User: The target is a VRR-NUC domain from Gammaproteobacteria: MTTVRESAIEKHLRVEVRKAGGVAYKFISPGVRGVPDRVVLLPGGRIVFVECKAPGEKPRPDQLRCHAKLHALGFDVVVLDSKNLEGIL

The starting design is a 68-residue minibinder: SRRDQLEPLLWFIEFYREVEEALEKVIEKLESGEDGDIEKLEAEKTEYEGYLVALKMIIRKILKVMAS

Where do they meet?

Advisor: Every structure and binding verdict here comes from computation, not measurement. Two binder helices cover a largely hydrophobic patch built from target strands (Y25, L41, I47, F49), loops (F27, V35, F75) and a helix (C66, K69, L70, L73). Each step applies one or more swaps to the parent, meaning the best binder so far.

User: Does F12->A/L55->F/I58->F give better predicted affinity than the parent has?

Advisor: No, far poorer predicted affinity. In the parent, all three positions touch target F27, and binder F12 and I58 also reach target F49. The variant has no reliable placement. Alanine may leave a hole while the new rings crowd their neighbours, but these effects can't be separated.

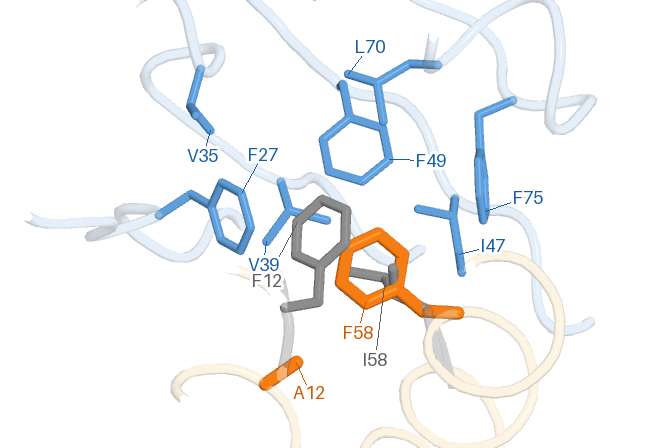
I58->F and F12->A, with old side chains gray and new ones orange, among blue target residues including F27, F49 and F75. In every panel, a dashed line is a polar contact in that particular model; a bond that most other predictions lack is treated as absent in the text.

User: Tell me whether F15->L/L55->Y/I62->L improves modelled affinity.

Advisor: No, modelled affinity drops sharply. Binder F15 originally lies against target S29 and V35, binder L55 against target F27, and binder I62 against target L73 and F75. With no trustworthy pose for the variant, it is unclear which change does the damage.

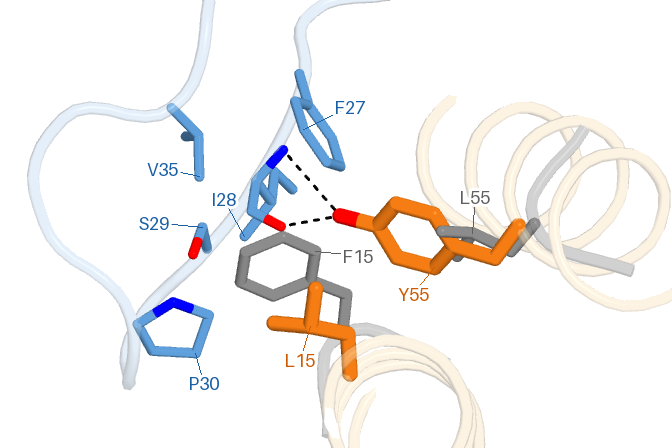
F15->L and L55->Y near target F27, S29 and V35.

User: Claim: the P8->Q variant and the parent are predicted to bind about equally. True or false?

Advisor: False; the variant is predicted to bind far worse. The proline rests against target L73, and with glutamine the binder finds no dependable position. A longer, polar side chain probably suits this leucine surface poorly.

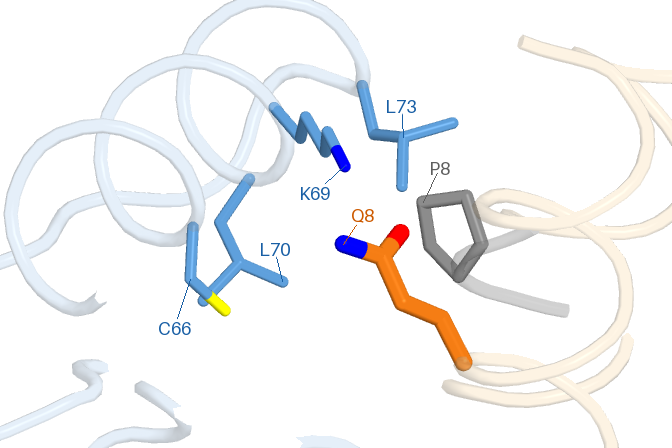
P8->Q beside target K69, L70 and L73.

User: For computed binding, is W11->R an upgrade or a downgrade?

Advisor: A large computed downgrade. The tryptophan spans target loop residues V32 and V35 and target helix residues C66, K69 and L70. The variant's placement is uncertain, but arginine likely fails to replace that broad ring, and would bring positive charge near target K69.

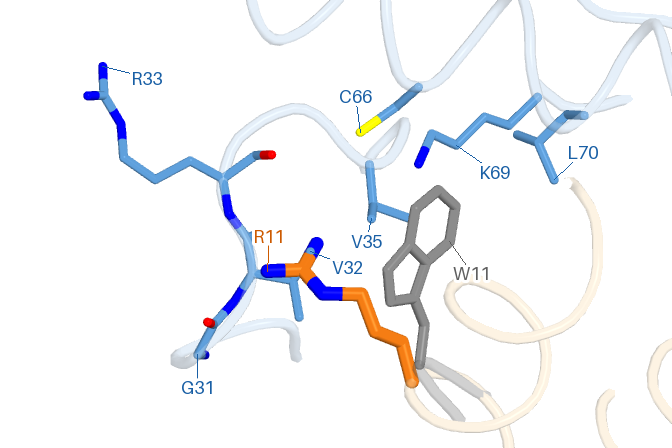
W11->R laid onto the parent's pose, with target V32, V35, C66, K69 and L70.

User: Check whether E7->M/F12->Y/Y51->F gives the target a stronger predicted partner.

Advisor: No, a much weaker predicted partner, with no settled pose. Methionine cannot keep binder E7's salt bridge to target K69. Tyrosine adds a hydroxyl where binder F12 sits among nonpolar target residues such as F49 and L70. Phenylalanine removes the hydroxyl of binder Y51, a residue that hydrogen-bonds to the target's K26 backbone. Any of these could matter.

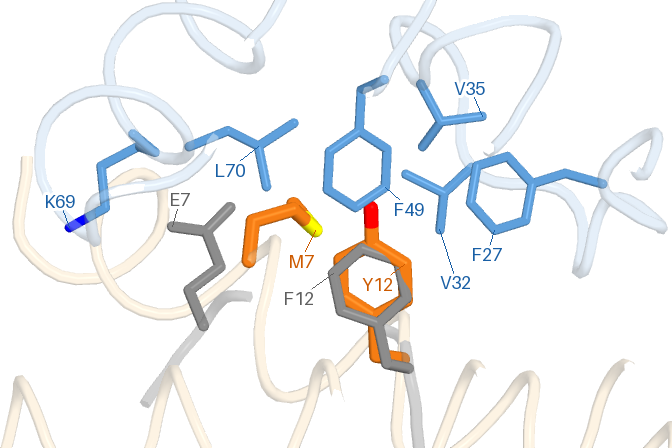
F12->Y and E7->M near target F27, F49, K69 and L70.

User: Does G50->I give better expected affinity than the parent has?

Advisor: No, expected affinity is about equal, so the parent stays. Glycine only grazes target Y25, while isoleucine lies against target V23 and Y25. Other contacts rearrange, and binder Y51 loses its hydrogen bond to target K26, so gains and losses may cancel.

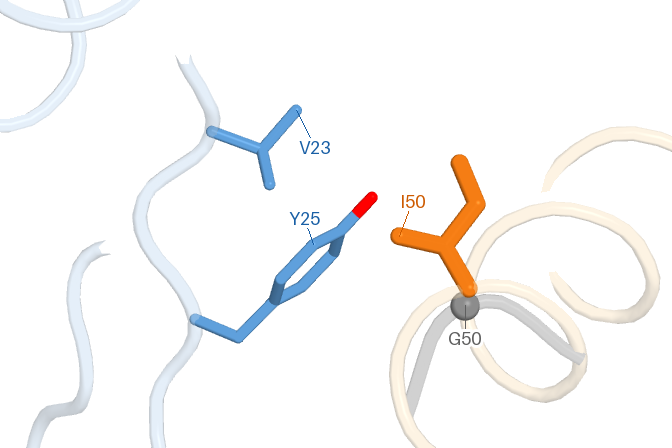
G50->I beside target V23 and Y25.

User: Tell me whether Y51->M improves predicted affinity.

Advisor: Yes, predicted affinity improves, and this variant becomes the parent. Methionine gives up the contact and backbone hydrogen bond with target K26, keeps target Y25 and adds target F27. Binder E47 also reaches target Y25. A flexible, nonpolar chain plausibly fits against these aromatic rings better than a rigid tyrosine does.

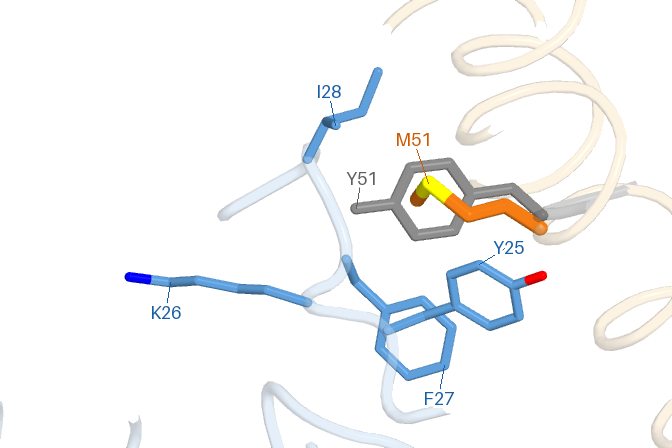
Y51->M with target Y25, K26 and F27.

User: Claim: P8->M/E21->K/Y48->D leaves modelled binding about equal. True or false?

Advisor: False; modelled binding is worse. Methionine keeps proline's contacts with target K69 and L73 and adds L70, but binder W11 loses target C66, and binder E7 loses its salt bridge to target R65. Neither binder K21 nor D48 touches the target steadily. The bulkier methionine may be disturbing its neighbours.

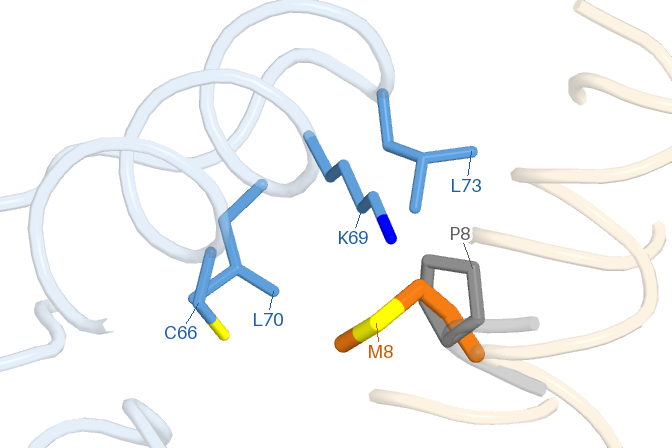
P8->M among target C66, K69, L70 and L73.

User: Is E18->D/V19->L/I62->K a predicted upgrade or downgrade?

Advisor: A steep predicted downgrade, leaving no credible pose. In the parent, binder E18 and V19 lie by target I28, and binder I62 meets target L73 and F75. Putting a charged lysine against that hydrophobic pair is a plausible cause, though it isn't tested alone.

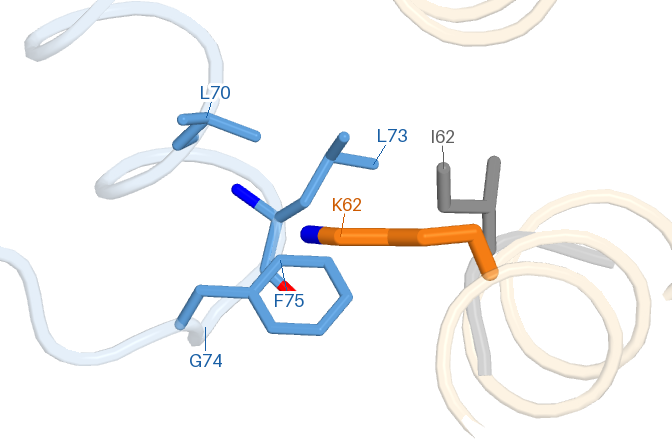
I62->K laid onto the parent's pose, near target L73 and F75.

User: Check whether K61->R/I62->V/V65->I makes a stronger computed partner.

Advisor: No, a far weaker computed partner. Arginine moves the backbone hydrogen bond from target G74 to G45, and binder I58 loses target F75. Binder positions 62 and 65 keep their partners. The redirected bond may unsettle this end of the helix, but no single swap can be blamed.

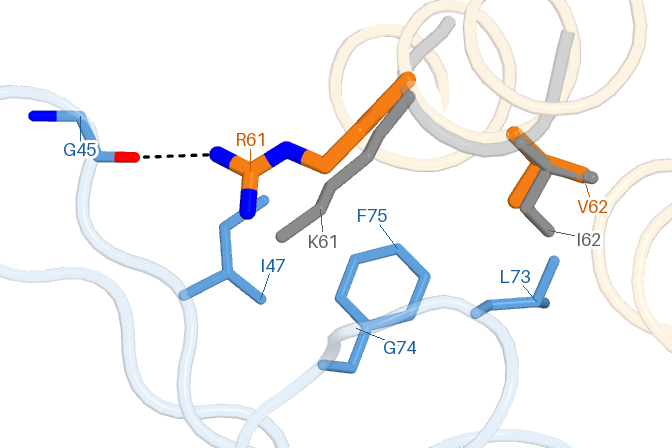
K61->R and I62->V with target G45, L73, G74 and F75.

User: Does P8->M alone give better predicted affinity?

Advisor: No, much poorer predicted affinity. Methionine again adds target L70, while binder W11 loses target C66 and K69, and binder E7 no longer leans on K69. The extra bulk seems to cost more nearby than it gains. The loss was milder alongside E21->K/Y48->D, suggesting that one or both compensated.

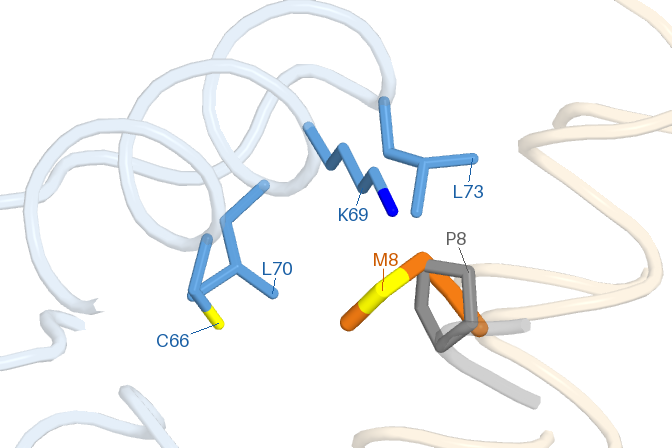
P8->M beside target C66, K69, L70 and L73.

User: Tell me whether A43->R/Y48->D/I62->V improves modelled affinity.

Advisor: Yes, modelled affinity improves greatly, and all three swaps pass into the new parent. Binder D48 hydrogen-bonds to target Y25, whereas the old tyrosine only brushed target I28. Binder V62 retains target L73 and F75. The binder shifts, its F15 trading target V35 for Y25 and V39. Binder R43 lands near target R18, a normally unfavourable pairing of like charges. The new hydrogen bond and seating may help, but credit belongs to the set.

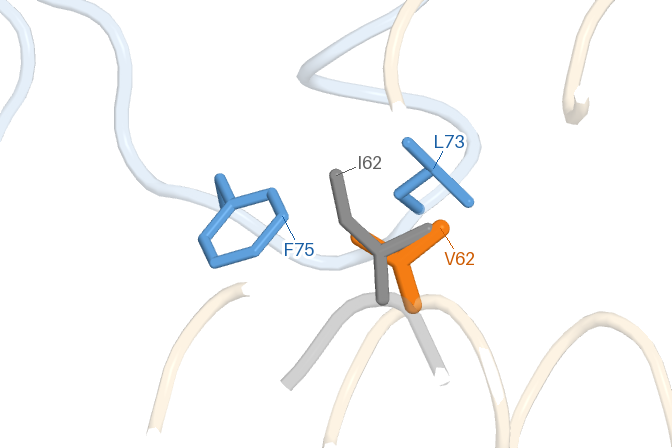
I62->V against target L73 and F75.

User: Claim: the W11->I variant and this parent are expected to bind about equally. True or false?

Advisor: False; the variant is expected to bind far worse and cannot be placed reliably. The parent's tryptophan reaches target F27 as well as its earlier partners. Isoleucine is hydrophobic but probably too small to bridge the target's loop and helix.

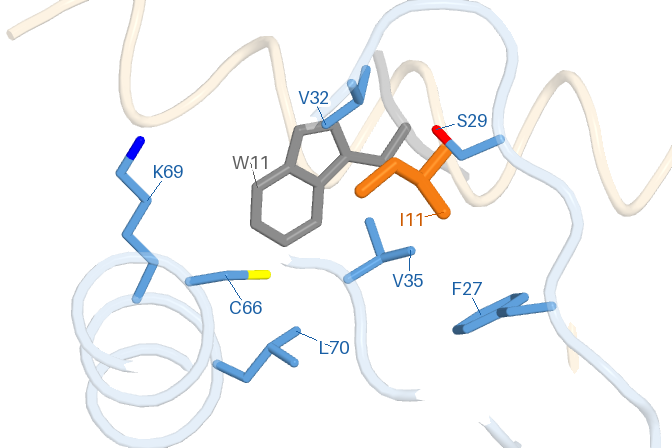
W11->I laid onto the parent's pose, with target F27, V32, V35, C66 and L70.

User: For predicted binding, is E18->L an upgrade or a downgrade?

Advisor: A large predicted downgrade. Glutamate lies along target I28 and P30, while leucine keeps only P30. Binder F15 also loses target V39, and binder V19 loses target Y25. Glutamate's longer reach and polar tip may suit this loop better.

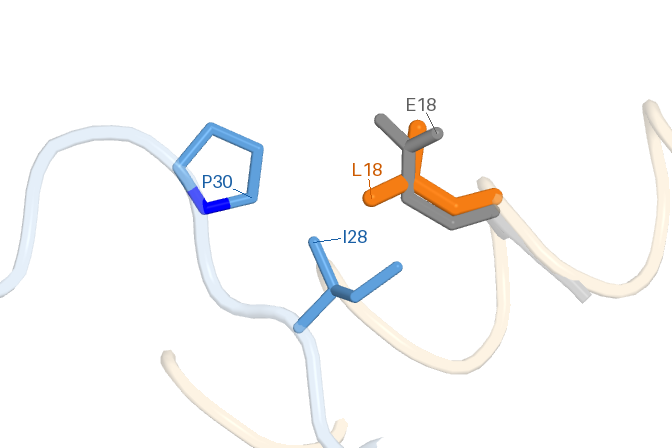
E18->L beside target I28 and P30.

User: Check whether R43->I gives the target a stronger modelled partner.

Advisor: No, a much weaker modelled partner. Isoleucine removes the like-charge pairing with target R18 and makes no lasting contact. Far away, binder D4 and E7 lose their respective salt bridges to target K69 and R65. The local contacts don't explain why arginine does better.

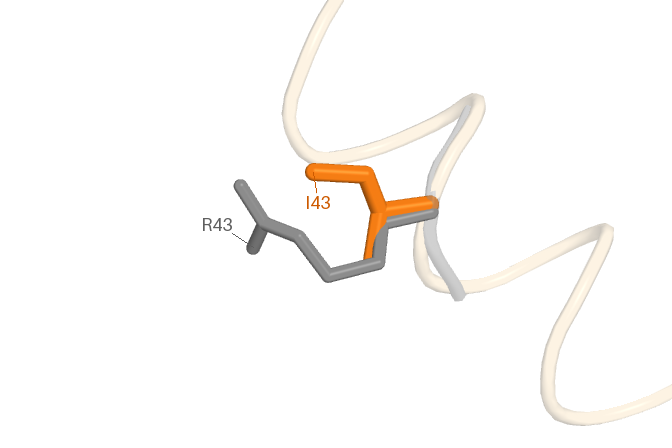
R43->I with the old binder laid onto the new pose, and no target residue near enough to draw.

User: Does Q5->V/V19->I/V62->I give better computed affinity?

Advisor: No, far poorer computed affinity. Binder positions 5 and 62 still touch target L73, and 62 keeps target F75, but position 19 lets go of target Y25. The salt bridges from binder D4 to target K69 and binder E7 to target R65 also vanish. The swaps' separate shares are unknown.

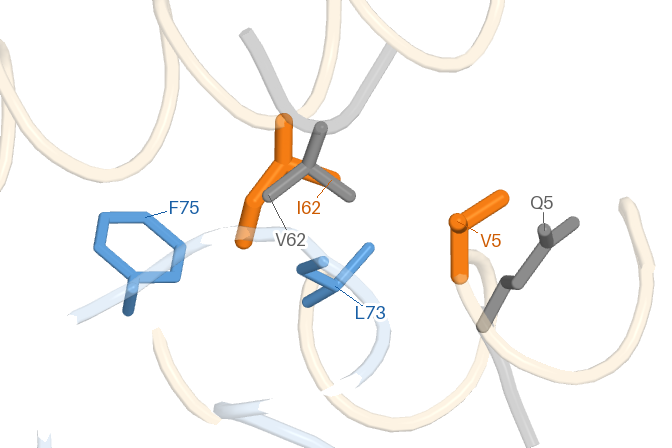
V62->I and Q5->V near target L73 and F75.

User: Tell me whether E47->D improves predicted affinity.

Advisor: No, predicted affinity is about steady, and the parent is kept. Aspartate preserves the salt bridge to target R18 and the contact with target V23, and adds target Y25. Either length of acid appears to serve.

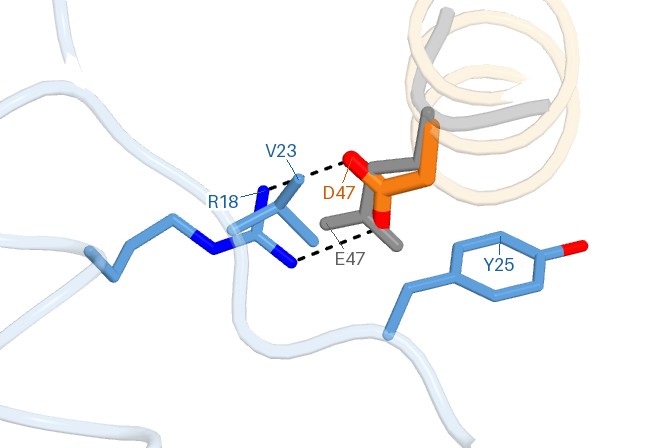
E47->D with target R18, V23 and Y25.

User: Claim: W11->I/E47->W/I58->N leaves computed binding about equal. True or false?

Advisor: False; computed binding is far worse, with no convincing pose. W11->I was already very costly alone. The other swaps remove the acid paired with target R18 and put a polar group where isoleucine met target I47 and F75, but their added cost can't be read here.

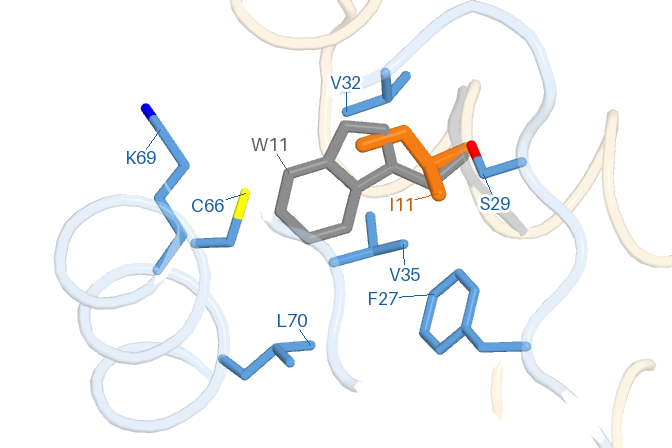
W11->I laid onto the parent's pose, near target F27, V35, K69 and L70.

User: For modelled binding, is P8->W an upgrade or a downgrade?

Advisor: A large modelled downgrade. Tryptophan adds target C66 and L70 to proline's partners, but the binder shifts, breaking the salt bridges from its D4 to target K69 and its E7 to target R65. As with methionine, a bigger side chain apparently gains contact at its neighbours' expense.

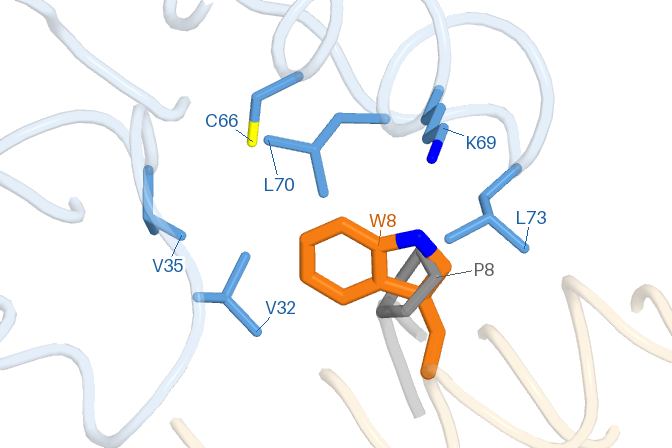
P8->W among target C66, K69, L70 and L73.

User: Which design comes out best overall?

Advisor: The one carrying A43->R/Y48->D/Y51->M/I62->V, which is predicted to bind far better than the start, with a confidently modelled interface.

Its sequence is: SRRDQLEPLLWFIEFYREVEEALEKVIEKLESGEDGDIEKLEREKTEDEGMLVALKMIIRKVLKVMAS

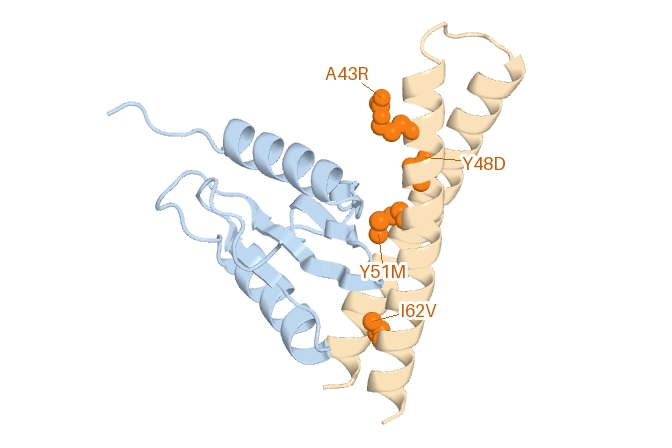
The whole final complex, with the target pale blue, the binder pale orange and side chains that differ from the start as orange spheres.

User: What does this target want from a binder?

Advisor: The predictions favour an aromatic core on the binder's first helix. Binder W11 bridges the target's loop and helix, binder F12 covers target F27, F49 and L70, and binder F15 meets target Y25, F27, I28 and V39. The evidence is firmest for the tryptophan, since the phenylalanines change only in combinations. Beside them, the binder does best with compact P8 and with glutamate at 18.

On the second helix, they favour flexible M51 against target Y25, V39 and L41, aliphatic I58 and V62 by target F75, and K61 bonded to the target's G74 backbone, though only the methionine is tested alone.

Around this core, the favoured design places acids: binder D4 and E7 toward target K69 and R65, either acid at binder 47 toward target R18, and binder D48 toward target Y25. Arginine is preferred to isoleucine at binder 43, for unclear reasons.

The predictions argue against enlarging binder position 8, replacing its W11 or putting leucine at 18, and more tentatively against polar side chains at 58 and 62. Extra contact at one position is no sure gain when the surrounding contacts are lost.